Researcher: The target is the Activator of Hsp90 ATPase homologue 1/2-like C-terminal domain-containing protein from Galactobacter.

Target sequence: MSATLPANEIPDDADALRVRAVLSAPVERVWDFVTEPGWFINDGQWRDHRVETPSPGRHLVIDPVYGEFEFDDVEVVPLVRYVSKGAHTGGDTAAPATITSFELTEVEGGTELIITETGFAGLGLGEAETRAAIDANVEAWILELRLAAEALAGPA

Starting nanobody, numbered sequentially: DVQLVESGGGSVQAGGSLRLSCAASGRFRGSNYLAWFRQAPGKEREFVVAINRRSGSSSYADSVKGRFTISVDNAKDTVYLQMNSLKPEDTAVYYCAAMPPLFFISREKAYWGLGTQVTVSS

Folding the sequences together gives this model.
């Protein structure tokens, strides 16, 4: 089931965003999908990425347009919650990045996926840039949820 | 090859107007987010405005709200910055940037044009 356009569930002045959708797939299939590093690095259309894992919990996603994106696993609770920090700049895990959570709940008709991203204020941007970044990411997550719903509705 | 090309810069008296263009080409024709930044001599590069080319949503720095308007012509892969009521403080090199969608905040991942000079005299 593709949801109608999800909206940001957190007030516009908060240092966070949250969007959700119900995906027509079992929790195990959604889990495999959302734990693939960089599954959400698209621009309205799916793109193939090369993924390298140079050490446990650290992933490099190579996008053909924008280059490398680096992420660290923060928390992995199988079939329940995957928390990632990224993208880091320059391979420095101390570099500022947002934290993104993918939370799964089995529901009638499939799996509810909740996406929460926090930590925009810590990135060293001005207030206007921070507001622009949160707004941009809400729009991007909505598009990525639509792509995920389409991908997961088809045969495995 | 430079794949974001700014144009339309120049000199103008305070209170005047200029219209900047940024033409995207090559791998950046499909970029969803384009932004304008500016850098005055001796200052840090500062955010001016960003636009989502698909939705038309835009966000402006407070210092330019009401005076600057961003728009898009997707058939030409071009964004425009209409700058009205220009002030000497707007004097800067204006840069176009293509921003990764979910990493809009990562200036280090942005692709930058070479810039166009805007000079506003008193």
């Amino acid at each position: 089931m593709s949801a109608t356009l999800p909206a940001n569930e957190i007030p516009d002045d908060a240092d966070a965003l949250r969007v959700r959708a119900v995906l027509s797939a079992p929790v195990e299939r959604v889990w495999d999908f959302v734990t693939e590093p960089g599954w959400f690095i698209n621009d309205g259309q799916w793109r193939d990425h090369r993924v390298e894992t140079p050490s446990p919990g650290r992933h490099l996603v190579i996008d053909p347009v924008y280059g490398e994106f680096e992420f660290d696993d923060v928390e992995v609770v199988p079939l329940v919650r995957y928390v990632s920090k990224g993208a880091h700049t320059g391979g420095d895990t101390a570099a500022p990045a947002t934290i993104t959570s993918f939370e799964l709940t089995e529901v009638e008709g499939g799996t509810e996926l909740i996406i929460t991203e926090t930590g925009f204020a810590g990135l060293g941007l001005g207030e206007a840039e921070t507001r622009a970044a949160i707004d941009a990411n809400v729009e991007a997550w909505i598009l990525e949820l639509r792509l995920a719903a389409e991908a997961l509705a088809g045969p495995a | 090859d430079v794949q974001l090309v700014e144009s339309g810069g120049g000199s103008v008296q305070a209170g005047g107007s200029l219209r900047l263009s940024c033409a995207a080409s090559g791998r950046f024709r499909g970029s969803n987010y384009l932004a304008w930044f500016r850098q005055a001599p001796g200052k840090e590069r500062e955010f001016v405005v960003a636009i989502n080319r698909r939705s038309g949503s835009s966000s402006y720095a407070d210092s330019v709200k009401g005076r600057f308007t961003i728009s898009v012509d997707n058939a030409k892969d071009t964004v425009y910055l209409q700058m009205n009521s220009l002030k000497p403080e707007d004097t800067a090199v204006y840069y176009c940037a293509a921003m990764p969608p979910l990493f809009f905040i990562s200036r280090e991942k942005a692709y930058w044009g070479l810039g166009t000079q805007v000079t506003v005299s008193s």

Modeller: All structures and binding changes here are computed, not measured.

Researcher: The binder's Phe103 rests against target Phe40, Ile41, Phe69, Phe71 and Ala87. Does tryptophan in place of Phe103 do anything to binding at all?

Modeller: Yes, it strengthens predicted binding, and this variant becomes the baseline. The tryptophan only grazes target Asn137, while binder Arg27 gains a hydrogen bond to the target's Val65 backbone. These contacts hardly explain the improvement.

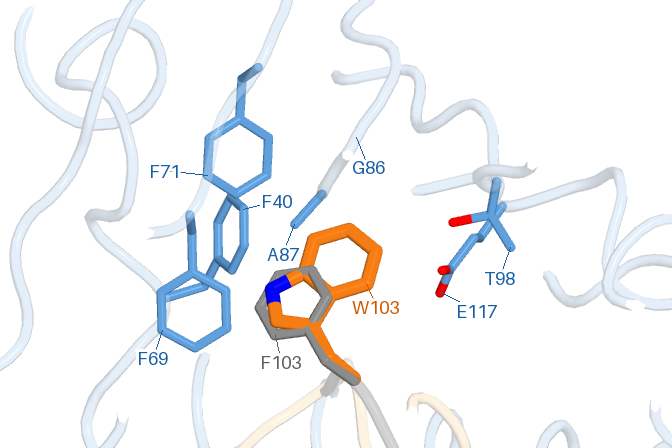
Tryptophan (orange) in place of Phe103 (gray), with target residues including Phe40, Phe69 and Phe71 in blue. Only one of the repeated predictions is pictured each time, with dashes for its possible hydrogen bonds; the text goes by what most predictions agree on, which may be fewer bonds.

Researcher: Can glycine in place of Ser31, arginine in place of Asn32 and lysine in place of Leu102 be regarded as beneficial? Ser31 and Asn32 hydrogen-bond to target Tyr66 and Asp43 respectively; Leu102 contacts target Phe40, Asn137, Ala140 and Trp141.

Modeller: No, they are predicted to be inconsequential, so the baseline stays. Arg32 and Lys102 form salt bridges with target Glu139 and Glu117 respectively, but glycine loses the Tyr66 bond. Gains and losses may cancel.

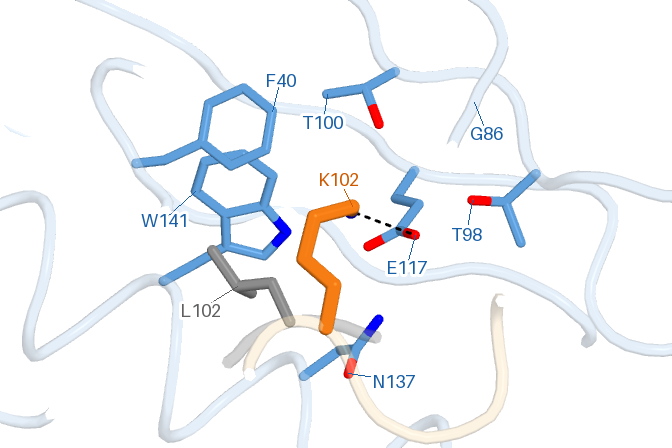
Lysine in place of Leu102, with target Phe40, Glu117 and Trp141.

Researcher: Should arginine in place of Leu102, alone at that same site, go into the affinity-maturation round?

Modeller: It's optional; predicted binding seems unaffected, and the baseline keeps leucine. Arginine still meets target Phe40, Ala140 and Trp141, so its long hydrocarbon stem probably stands in for leucine.

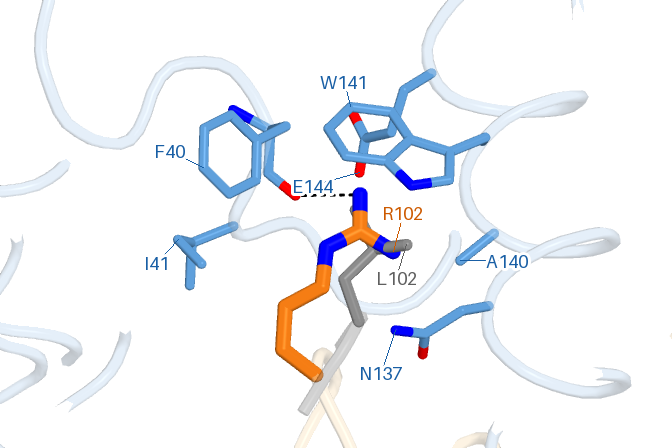
Arginine in place of Leu102, with target Phe40, Ala140 and Trp141.

Researcher: What consequence do histidines in place of Ser31 and Asn32, with phenylalanine in place of Lys109, have for binding? The originals hydrogen-bond to target Tyr66, Asp43 and the Glu68 backbone, respectively.

Modeller: Predicted binding becomes weaker. His31 bonds to target Asp43 and Tyr66, and Phe109 lies against target Glu68, Phe69 and Thr89. However, the hydrogen bonds from positions 32 and 109 disappear and binder Pro100 leaves target Phe69, which may outweigh those gains.

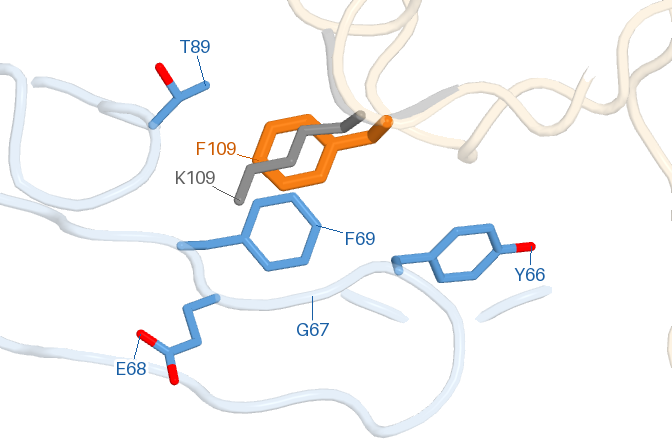
Phenylalanine in place of Lys109, with target Glu68, Phe69 and Thr89.

Researcher: Binder Trp103 grazes target Asn137, and Arg107 forms a salt bridge with target Glu129. Do glutamate in place of Trp103 and histidine in place of Arg107 affect binding at all?

Modeller: Yes, they weaken it in the model. Glu103 touches target Phe69, and His107 hydrogen-bonds to Glu129. Placing a carboxylate in aromatic surroundings may be costly, as may losing the salt bridge.

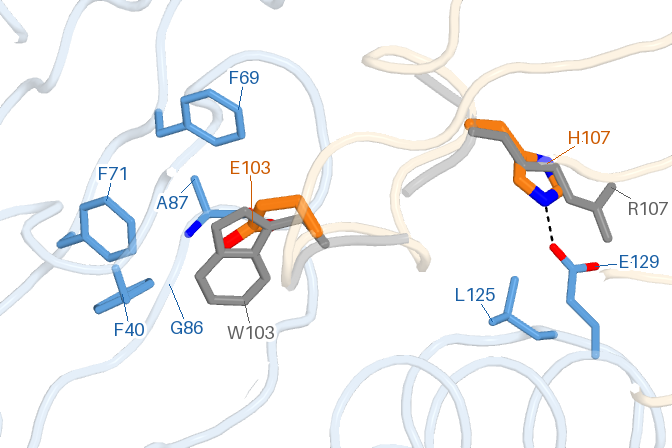
Glutamate in place of Trp103 and histidine in place of Arg107, with target Phe69 and Glu129.

Researcher: Can aspartate in place of Tyr33, alanine in place of Leu102 and tyrosine in place of Arg107 be considered beneficial? On the target, the originals engage Ala140, the Phe40–Trp141 patch and Glu129, respectively.

Modeller: No, they are predicted to be severely detrimental. Asp33 has no stable contact, Ala102 scarcely reaches its patch, and Tyr107 trades the salt bridge for contact with target Leu125. Lost nonpolar bulk is a plausible cause, though no mutation is isolated.

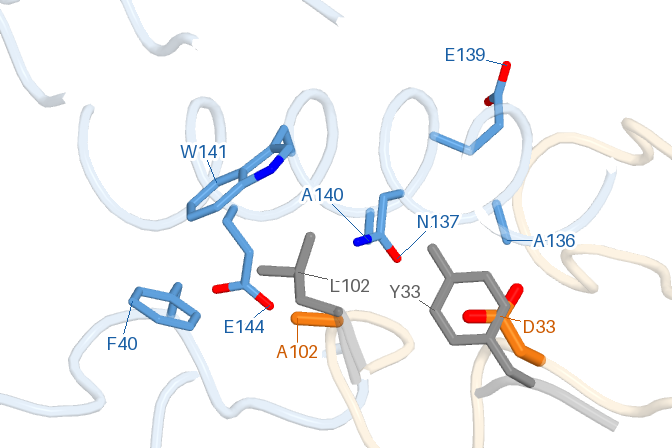
Alanine in place of Leu102 and aspartate in place of Tyr33, with target Phe40, Ala140 and Trp141.

Researcher: Should serine in place of Asn52, threonine in place of Ser58 and arginine in place of Ala110 go into affinity maturation? Asn52 brushes target Glu139; the others make no lasting contact.

Modeller: Yes; they seem to boost predicted binding, and all three join the baseline. Ser52 hydrogen-bonds to Glu139, while Thr58 and Arg110 stay off the target. Binder Tyr111 also engages target Tyr66. These gains may outweigh the loss of binder Ser57's bond to Glu139 and Arg107's salt bridge.

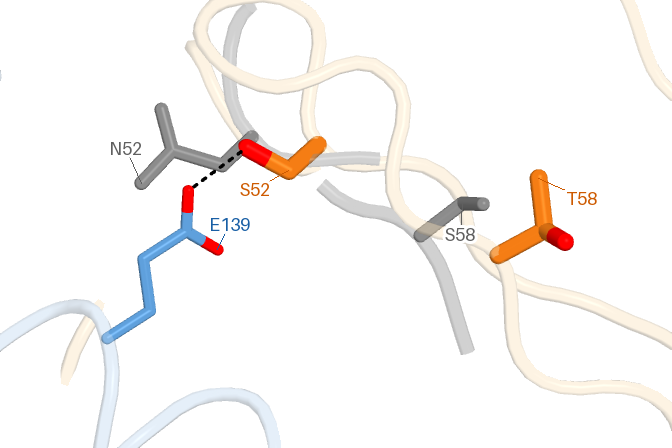
Serine in place of Asn52 and threonine in place of Ser58, with target Glu139.

Researcher: Binder Ser55 also hydrogen-bonds to target Glu139. What consequence does proline in place of Ser55 have?

Modeller: Computed binding becomes much weaker. Proline only skims Glu139, although binder Ser57 regains its bond there. Proline cannot donate a hydrogen bond, and its ring may also strain the loop.

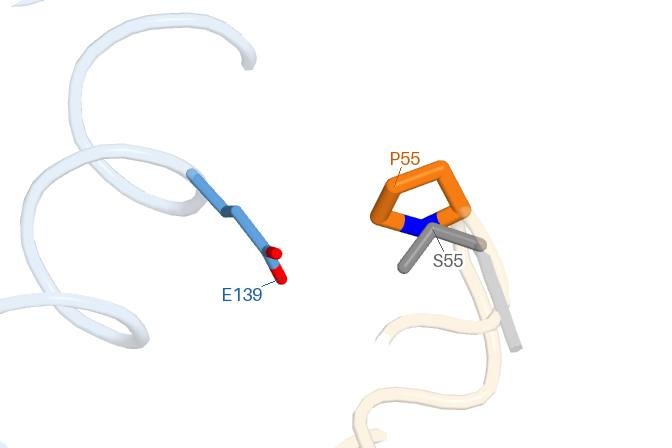
Proline in place of Ser55, with target Glu139.

Researcher: Do asparagine in place of Ser52, alanine in place of Met99 and arginine in place of Leu102 do anything to binding? Ser52 bonds to target Glu139, Met99 brushes target Tyr66, and Leu102 contacts target Phe40 and Trp141.

Modeller: Yes, they weaken predicted binding. Asn52 keeps the bond, Ala99 loses contact, and Arg102 forms a salt bridge with target Glu117. The binder shifts, and its Ser31, Arg54 and Tyr111 lose hydrogen bonds, possibly explaining the decline.

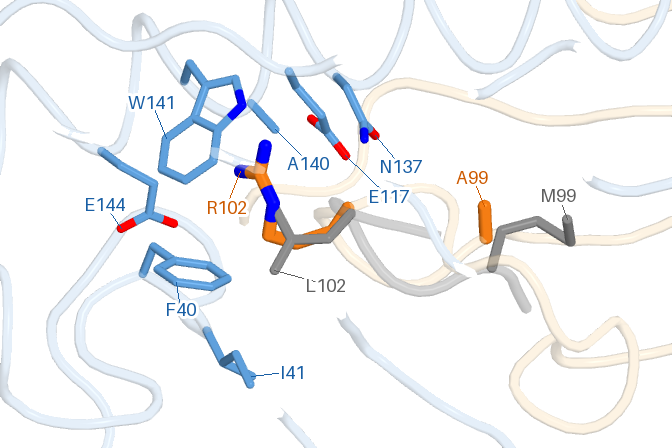
Arginine in place of Leu102 and alanine in place of Met99, with target Phe40, Glu117 and Trp141.

Researcher: Can methionine in place of Tyr33, tryptophan in place of Leu102 and lysine in place of Ser106 be regarded as beneficial? Tyr33 now bonds to the target's Ala136 backbone, Leu102 meets target Phe40 and Trp141, and Ser106 has no stable partner.

Modeller: No, they are inconsequential in the prediction and aren't kept. Met33 lies along target Asp135, Ala136 and Glu139, Trp102 broadens its contacts and bonds to the target's Phe40 backbone, and Lys106 stays free. The binder moves, losing hydrogen bonds from its Ser31 and Arg54, which perhaps offsets the gains.

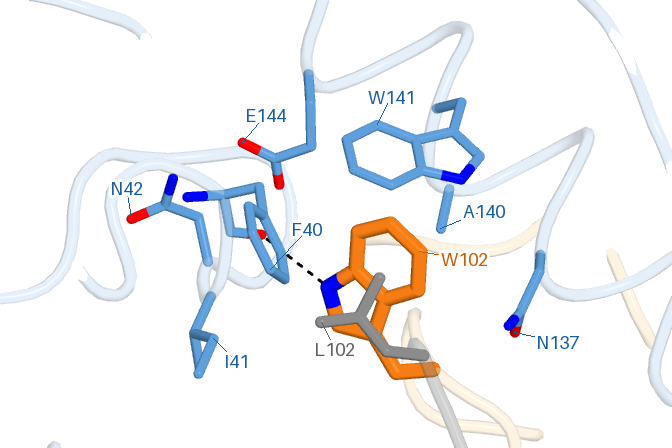
Tryptophan in place of Leu102, with target Phe40, Trp141 and Glu144.

Researcher: Should leucine in place of Tyr33, leucine in place of Pro100 and arginine in place of Tyr111 go forward? The tyrosines bond to the target backbone at Ala136 and Tyr66 respectively, and Pro100 sits against target Tyr66 and Phe69.

Modeller: No; they seem to undermine modelled binding. Leu33 still touches Ala136, Leu100 keeps only Tyr66, and Arg111 merely grazes target Val65. Losing both tyrosines' hydrogen bonds along with the Phe69 contact may contribute.

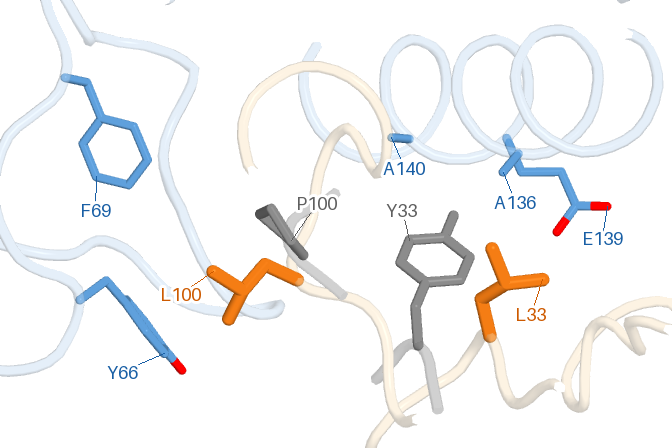
Leucines in place of Pro100 and Tyr33, with target Tyr66, Phe69 and Ala136.

Researcher: What follows from leucine in place of Pro101, arginine in place of Leu102 and leucine in place of Lys109? Pro101 touches target Tyr66, Leu102 touches target Phe40 and Trp141, and Lys109 now lacks a steady partner.

Modeller: Predicted binding becomes stronger, making this the baseline. The binder repositions, with Leu101 against target Asp43, Tyr66 and Phe69, Arg102 against target Phe40, Ala140 and Trp141, and Leu109 against target Phe69 and Thr89. Better nonpolar coverage of Phe69 may help, whereas Arg102 alone looked neutral earlier.

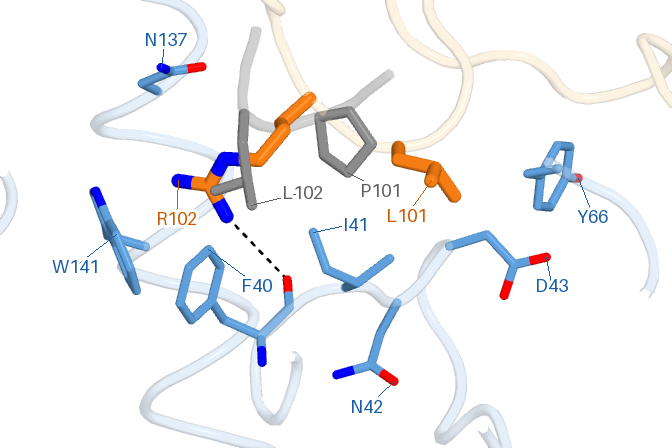
Arginine in place of Leu102 and leucine in place of Pro101, with target Phe40, Asp43, Tyr66 and Trp141.

Researcher: Binder Tyr33 rests on target Ala136, and Arg54 brushes target Glu139 and Leu143. Do isoleucine in place of Tyr33 and asparagine in place of Arg54 change binding at all?

Modeller: Yes, they strengthen it in the model, and both enter the baseline. Ile33 keeps Ala136 and Asn54 skims Glu139, so local contacts explain little. The benefit may come from the binder resettling: its Leu101 moves onto target Glu139 and Ala140, and its Trp103 reaches target Gly86.

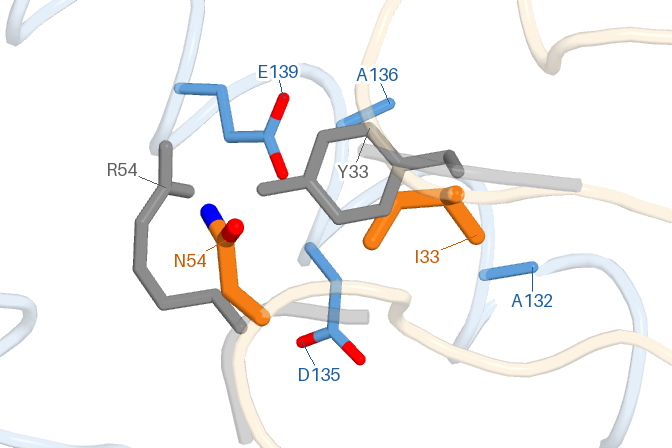
Isoleucine in place of Tyr33 and asparagine in place of Arg54, with target Ala136 and Glu139 and the old binder overlaid on the new pose.

Researcher: Can alanine in place of Ser31, leucine in place of Ile33 and tyrosine in place of Ser59 count as beneficial? Ser31 is now unengaged, Ile33 touches target Ala136, and Ser59 meets target Arg131 and bonds to the target's Ala128 backbone.

Modeller: No, they are predicted to be detrimental. Ala31 stays unengaged, Leu33 scarcely reaches Ala136, and Tyr59 bonds to target Asp135 instead. The binder shifts, undoing the recent contacts of its Leu101 and Trp103, which may account for the loss.

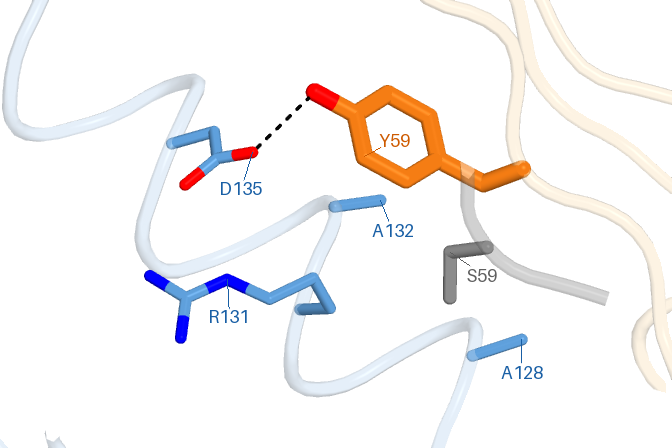
Tyrosine in place of Ser59, with target Ala128, Arg131 and Asp135.

Researcher: Should glutamine in place of Arg29 and arginine in place of Leu101 enter affinity maturation? Arg29 forms a salt bridge with target Asp43; Leu101 lies against target Glu139 and Ala140, its backbone bonding to target Asn137.

Modeller: No; they seem to undermine predicted binding severely. Gln29 touches Asp43 without pairing charges, and Arg101 only grazes target Asn42. The binder moves, taking its Trp103 off target Gly86 and Ala97. Either the lost salt bridge or the displaced loop could be responsible.

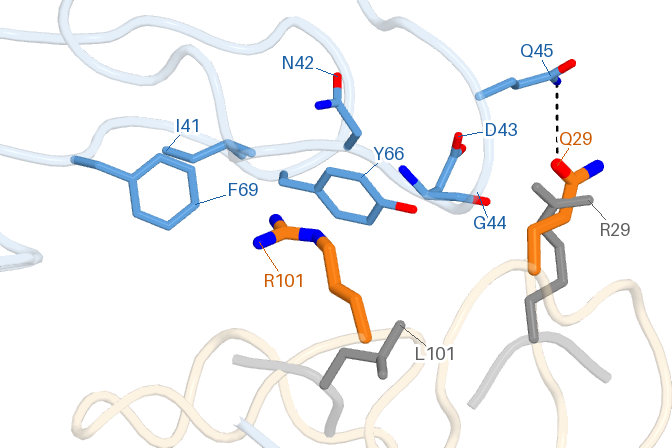
Arginine in place of Leu101 and glutamine in place of Arg29, with target Asn42 and Asp43.

Researcher: Binder Ile105 nestles against target Tyr66 and Phe69. What consequence does valine in place of Ile105 have?

Modeller: Predicted binding becomes weaker. Valine keeps Tyr66 but loses Phe69, suggesting that isoleucine's extra carbon helps it span both rings.

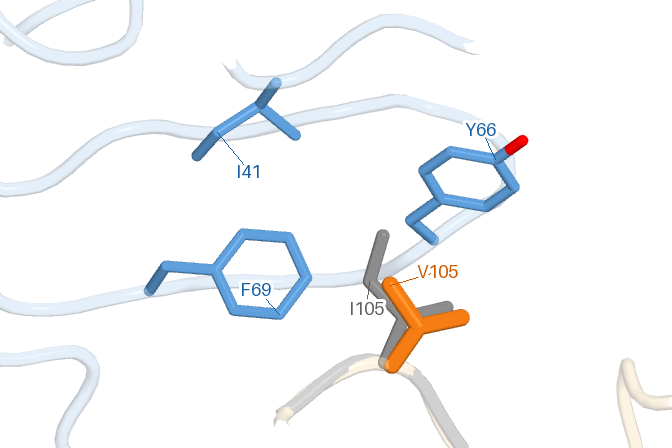
Valine in place of Ile105, with target Ile41, Tyr66 and Phe69.

Researcher: Which design is best overall?

Modeller: The baseline carrying Ile33, Ser52, Asn54, Thr58, Leu101, Arg102, Trp103, Leu109 and Arg110. It is predicted to bind far better than the starting nanobody, with a confidently modelled interface.

Its sequence: DVQLVESGGGSVQAGGSLRLSCAASGRFRGSNILAWFRQAPGKEREFVVAISRNSGSTSYADSVKGRFTISVDNAKDTVYLQMNSLKPEDTAVYYCAAMPLRWFISRELRYWGLGTQVTVSS

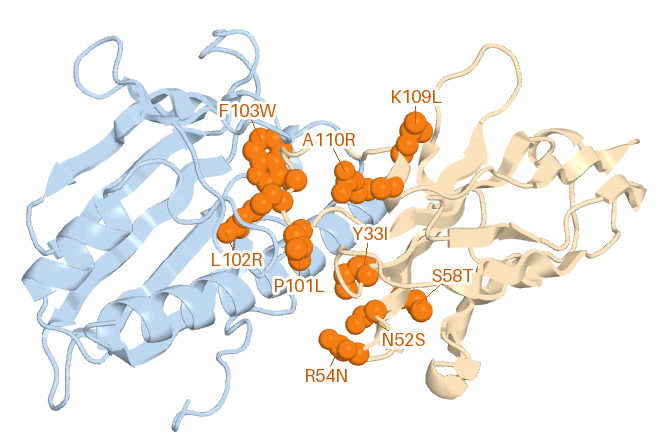
The final complex, with the target pale blue, the binder pale orange and side chains differing from the start as orange spheres.

Researcher: What does this target want from a binder?

Modeller: The predictions favor a bulky, largely hydrophobic CDR3 loop. Binder Leu101 lies against the target helix at Glu139 and Ala140. Position 102 accepts leucine or longer side chains beside target Phe40 and Trp141. Binder Trp103 contacts target Gly86, Phe120 and Leu123 and hydrogen-bonds to target Thr98 and Glu117. Binder Phe104 and Ile105 together cover the target's aromatic Phe40, Tyr66, Phe69 and Phe71.

Around that core, the predictions favor binder Arg29 paired with target Asp43, Ile33 on target Ala136 and Ser59 bonded to the target's Ala128 backbone, with framework Phe37 and Phe47 against target Glu129. They disfavor proline at binder position 55 and the shorter valine at 105. Acidic residues at 33 or 103, leucine at 33, arginine at 101 and alanine at 102 also look unfavorable, though each appears only alongside other mutations.